User: The target is a DUF4288 domain-containing protein from Gammaproteobacteria, and the binder is an 80-residue minibinder.

Target sequence: MNESDWKLYSALRPLAHERLCIRIMEEVERIVLDKSLVAYERIEASEERLKAGQQELYWAFGVFRHSRNEAPAHLLGLCTHELVSAEELAGFSAETQTWIKECLAHREIHGIEDLEAE

Starting binder: MLKKLLEYFAIMLSGPPDKLSTKRLKKMRSDLKIIKKELEEFIEKNKDSGDETALNSADIQISMAEILLNEIEKILKANQ

What does the site look like?

Advisor: It is mostly helical, with some loops. The target presents aromatic and aliphatic side chains, including Y58, W59, F64, L76 and W99, alongside charged ones such as E70 and R107. The binder meets them mainly through helices 1 and 3. Nothing here comes from an experiment: all structures and effects on binding are computed. Each candidate is compared with the template, the best design so far, beginning with your starting binder.

User: What does M12Y do?

Advisor: M12Y is predicted to be damaging, so the template stays. In binder helix 1, methionine rests against target W59. Tyrosine keeps that contact and reaches target V63, but binder E71 loses touch with W59. The ring may disturb its neighbours, even though other contacts form nearby.

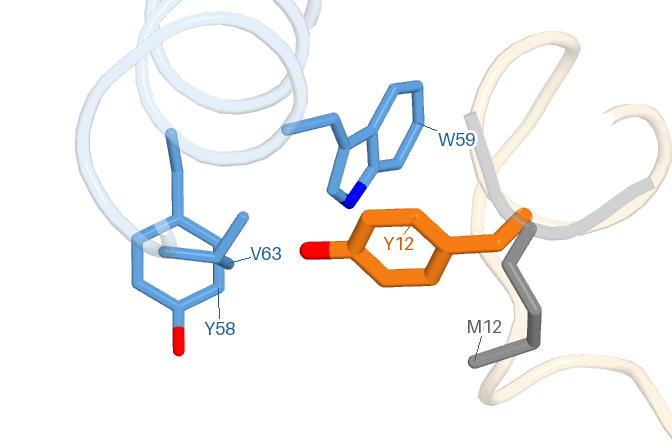
M12Y is shown with the old side chain in gray, the new one in orange, and target Y58, W59 and V63 in blue. Each close-up shows one of several predicted models, with close polar atoms joined by dashes; a bond that most other predictions lack is treated as absent in the text.

User: How about E71D?

Advisor: E71D is far inferior by the score and is dropped. The helix 3 glutamate hydrogen-bonds to target Y58 and lies against Y58, W59 and V63. Aspartate has the same charge but is one methylene shorter, so it may lack the reach. That is only an inference, because this candidate cannot be placed reliably on the target.

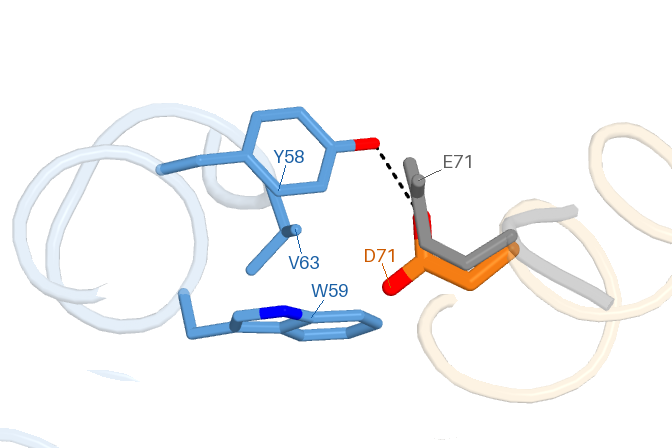
E71D is shown beside target Y58, W59 and V63.

User: And A10F?

Advisor: A10F is predicted to be highly advantageous, and this candidate becomes the template. Alanine in helix 1 meets only target R107, whereas phenylalanine also reaches L76 and T80. The large ring probably fills space that a methyl group leaves empty, burying more nonpolar surface.

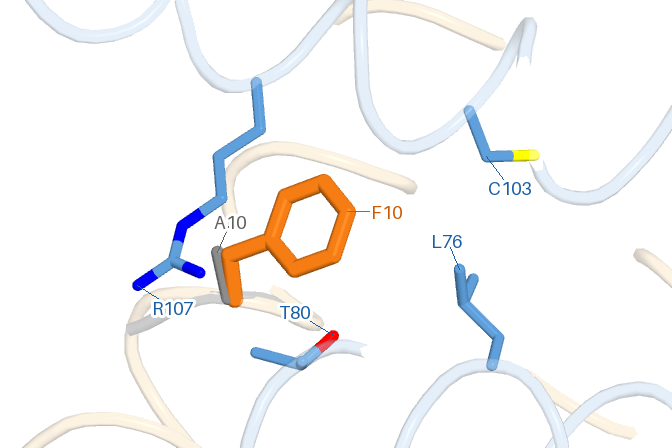
A10F appears among target L76, T80, C103 and R107.

User: What happens with E7R+S63N+I67H?

Advisor: The combination is predicted to be severely damaging and is set aside. Binder E7 has no consistent partner, while arginine forms salt bridges with target E108 and E118. In helix 3, S63N loses a hydrogen bond to the backbone of target N69. I67H stays against target F64 and E70, adding hydrogen bonds to E70 and the V63 backbone, while binder M64 loses target A73. Burying a polar histidine may cost more than its bonds repay, but no single edit can be blamed.

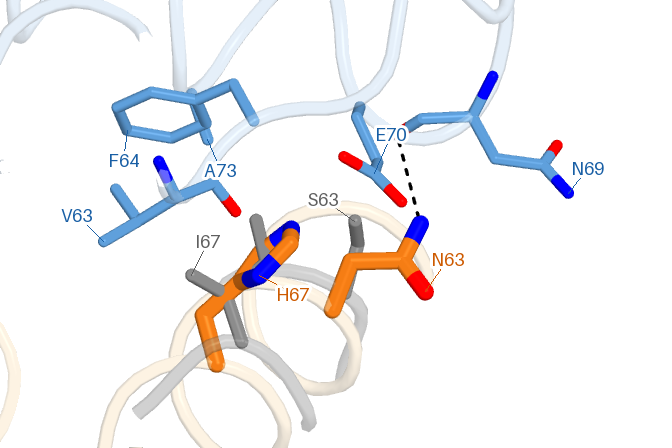
S63N+I67H is shown with target V63, F64, N69, E70 and A73.

User: What about E7K alone?

Advisor: By the score E7K is superior, and it joins A10F in the template. Lysine gives this unengaged helix 1 position a salt bridge to target E118, and binder F10 now also meets target L104. A positive charge plausibly suits the target's acidic end better than a negative one.

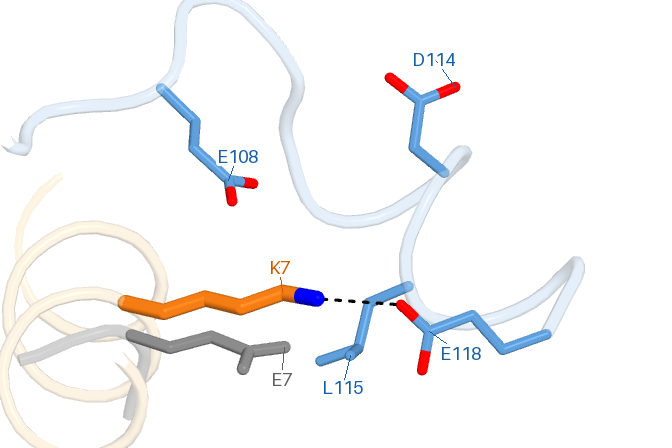
E7K is drawn with target E108, D114, L115 and E118.

User: How does S14D+P17L+S63T fare?

Advisor: It is predicted to be advantageous, and all three edits enter the template. In helix 1, serine only grazes target R107, whereas aspartate forms a salt bridge with it. Leucine in the binder's loop lies against target W59, as proline does. S63T trades a hydrogen bond to the backbone of target N69 for one to its side chain, and adds contact with target E70. The new charge pair is an appealing explanation, but the credit belongs to the set.

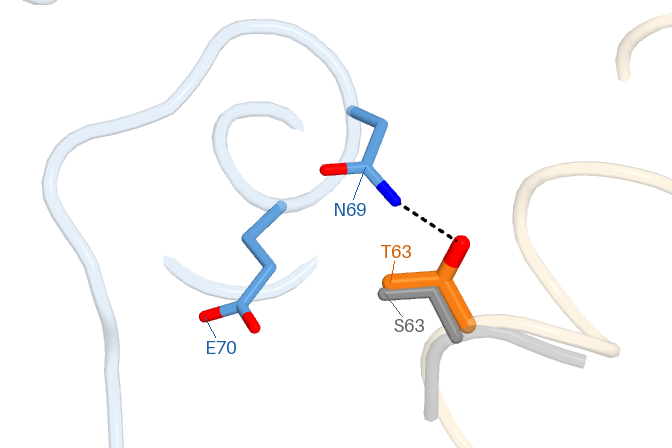
S63T is shown next to target N69 and E70.

User: What does R24D do?

Advisor: R24D is predicted to be tolerated, with no gain to change the template. The helix 2 arginine forms a salt bridge with target E118 and a hydrogen bond to the backbone of target L115. Aspartate gives up both, touches L115 and sits near the like charge of target E116, which loses its hydrogen bonds to binder S21. The contacts do not explain why this costs so little.

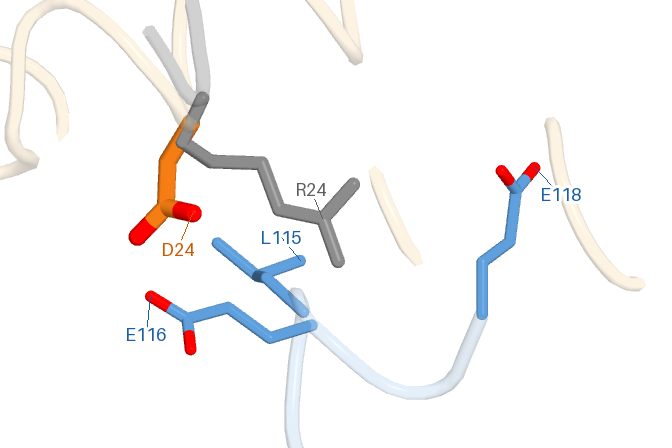
R24D appears with target L115, E116 and E118.

User: And L17P+K19E+R24L?

Advisor: This candidate is inferior by the score and is not kept. Proline preserves the loop's contact with target W59. Binder K19 rests on target I112, but glutamate only brushes I112 and E116. R24L exchanges its polar bonds for nonpolar contact with target L115 and E116. An added negative charge near the target's acidic end may be unfavorable, though the edits are not separated here.

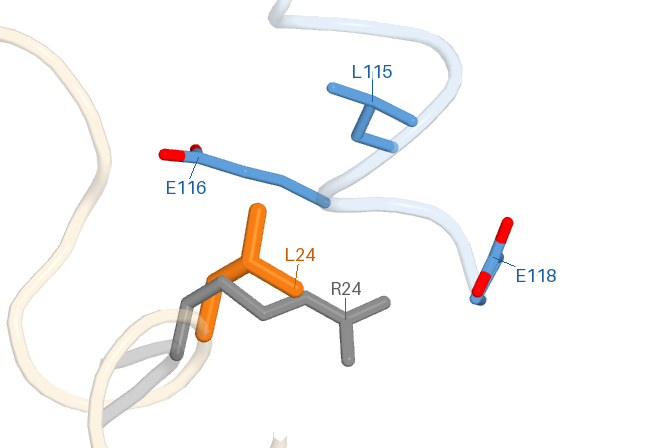
The R24L edit of this candidate is shown with target L115, E116 and E118.

User: What is the effect of L13H?

Advisor: L13H is about level by the score, so leucine stays. Both helix 1 side chains fit against target F64, G77 and T80. Leucine hydrogen-bonds to target H81 through its backbone, while histidine does so through its side chain and also leans on H81. The similar fit may account for the similar result.

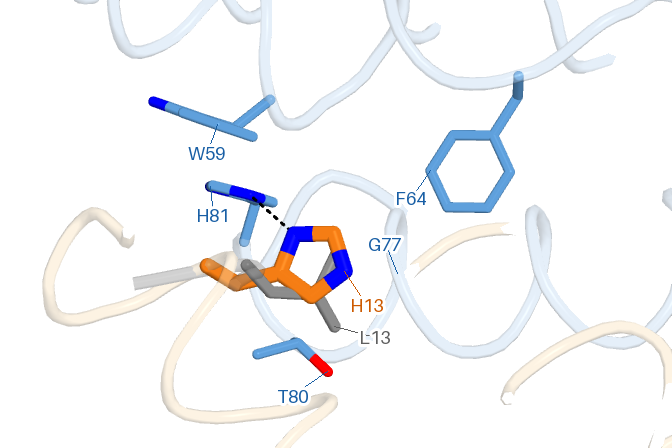
L13H is drawn among target W59, F64, G77, T80 and H81.

User: How about S21R?

Advisor: The edit is predicted to be tolerated, and the template keeps serine. This loop residue hydrogen-bonds to target E116 through both backbone and side chain. Arginine retains the backbone bond and lies along E116, which may offset the lost hydroxyl.

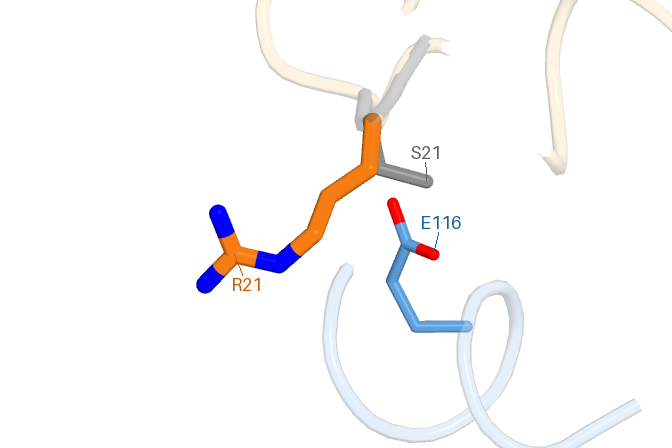
S21R is shown beside target E116.

User: What does R24L do by itself?

Advisor: Alone, R24L is predicted to be tolerated, though it is not adopted. Leucine again replaces the bonds to target L115 and E118 with nonpolar contact at L115 and E116. Since aspartate is accepted too, the arginine's bonds look dispensable. The setback with L17P+K19E+R24L therefore probably involves the loop edits, alone or in combination.

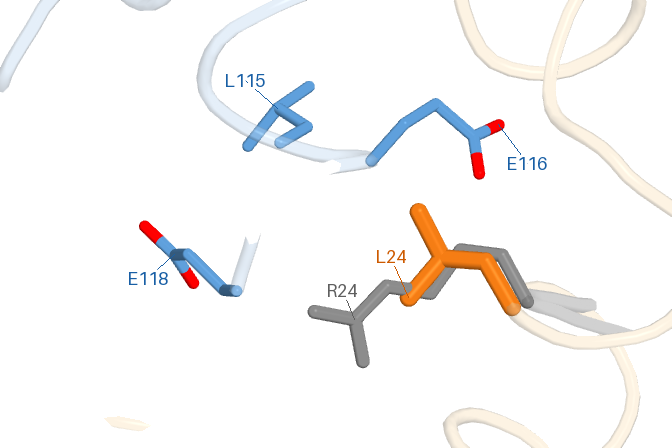
R24L is shown near target L115, E116 and E118.

User: What about K7N+F10S+M12F?

Advisor: These helix 1 edits together are predicted to be damaging, and the template stands. K7N loses the salt bridge to target E118 and contact with H110. F10S gives up target L76, T80, C103 and L104, keeping only R107. M12F adds target F64 to its contacts with W59 and V63. The losses at binder positions 7 and 10 are likely causes, given the earlier single edits, but their shares are unknown.

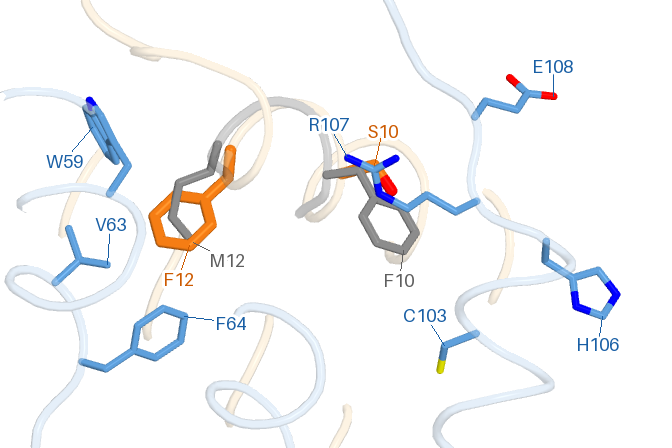
F10S+M12F appears with target W59, V63, F64, C103, H106, R107 and E108.

User: And K74V?

Advisor: K74V makes little difference by the score and is left out. The helix 3 lysine only skims target Y58, and valine has no lasting contact, so little seems to be at stake.

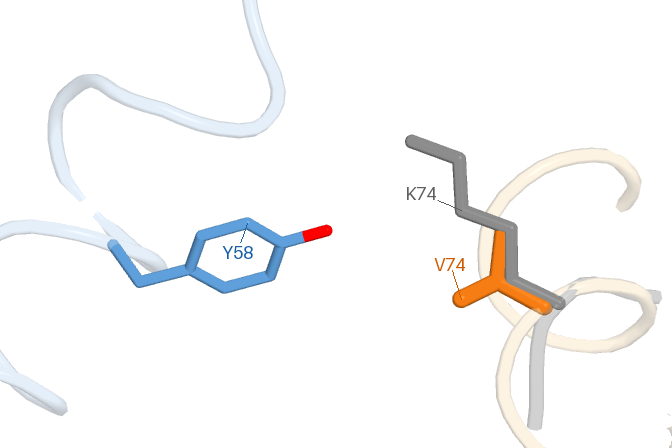
K74V is drawn with target Y58.

User: How does S21Y+T63Y+E71F compare?

Advisor: It is far inferior by the score, and none of it is carried forward. S21Y loses the loop's hydrogen bonds to target E116. T63Y still bonds to target N69 but leaves E70. E71F remains against target Y58, W59 and V63, without the hydrogen bond to Y58. Along with E71D, this suggests that the glutamate's length and polar tip both matter, although either new tyrosine could contribute.

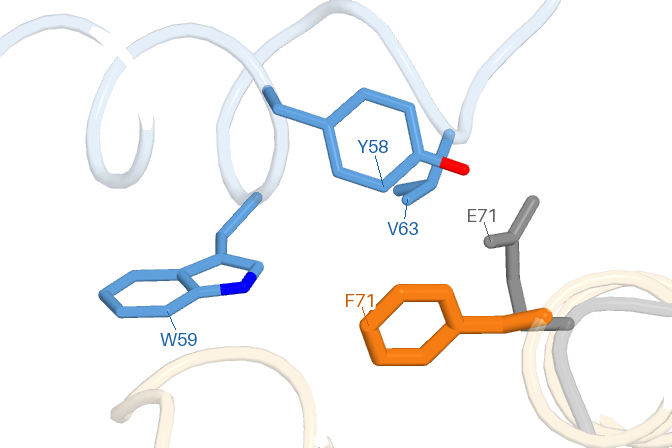
E71F is shown with target Y58, W59 and V63.

User: What happens with L17I?

Advisor: L17I is predicted to be tolerated, leaving the template as it is. Either isomer in the binder's loop rests against target W59, whose broad ring seems indifferent to where the side chain branches.

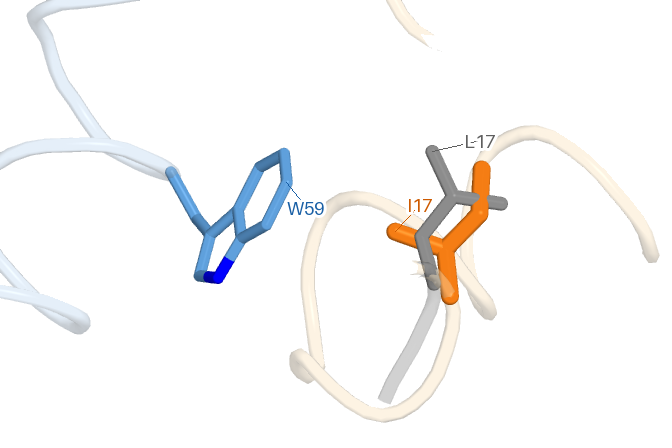
L17I appears beside target W59.

User: What about N79R?

Advisor: By the score, N79R is on a par with the template and is not taken up. Neither side chain engages the target steadily from this end of helix 3. Binder R24 gains a contact with target L115, to no evident benefit.

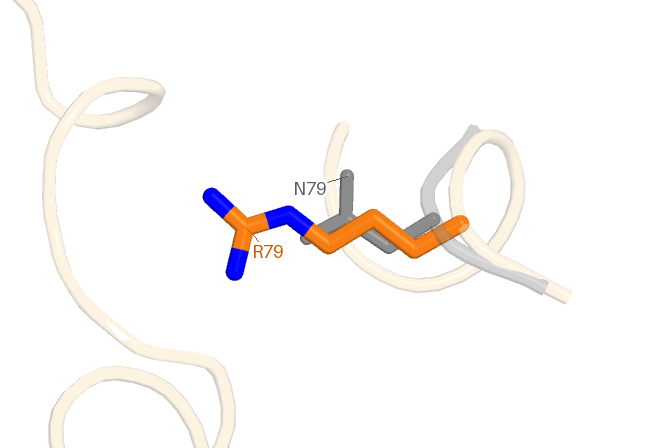
N79R is shown with no target residue close enough to draw.

User: And N79Q?

Advisor: N79Q is likewise predicted to be tolerated, and asparagine remains. Glutamine lengthens the amide side chain but finds no regular partner either, as expected of a position outside the interface.

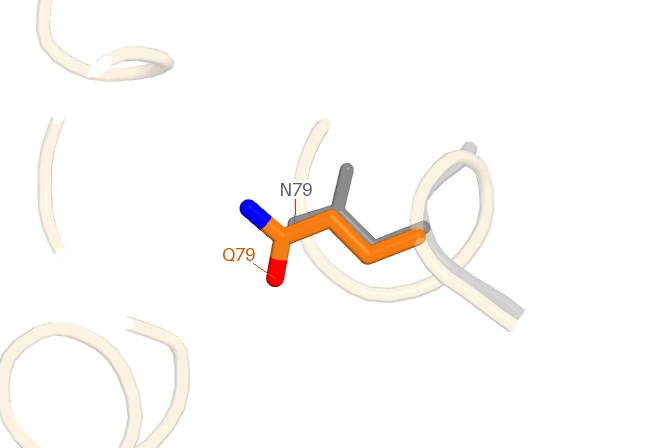
N79Q is shown without target residues, as none lies near enough.

User: Which design is best overall?

Advisor: It is the template carrying E7K+A10F+S14D+P17L+S63T. It is far superior to the start by the score, and its interface is predicted with confidence.

Final binder: MLKKLLKYFFIMLDGPLDKLSTKRLKKMRSDLKIIKKELEEFIEKNKDSGDETALNSADIQITMAEILLNEIEKILKANQ

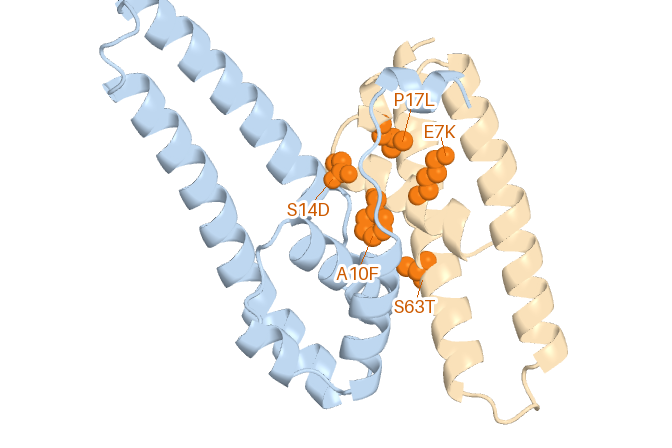
The whole complex is shown with the target in pale blue, the binder in pale orange, and side chains that differ from the start as orange spheres.

User: What does this target want from a binder?

Advisor: The predictions favor a hydrophobic face on binder helix 1, above all a large ring at position 10 to meet target L76, T80, C103, L104 and R107. Binder L6, F9, M12 and L13 extend that face, and histidine also serves at 13. On helix 3 they favor glutamate at 71, hydrogen-bonded to target Y58, with nonpolar I60, M64 and I67 covering target W99 and F64.

Around this core, lysine at binder position 7 is favored opposite target E118. Aspartate at 14 facing target R107, leucine at 17 on target W59 and threonine at 63 by target N69 are supported as a group. Binder positions 24, 74 and 79 accept the single edits tried, as do 17 with isoleucine and 21 with arginine.

The predictions argue against shortening binder E71 or placing tyrosine at 12. Less certainly, because the evidence comes from combined edits, they disfavor serine at 10, glutamate at 19, asparagine or tyrosine at 63, histidine at 67 and phenylalanine at 71. Extra contacts alone do not ensure better predicted binding, so the favored approach is to fill the hydrophobic core and match nearby charges while preserving the fit at target Y58 and W59.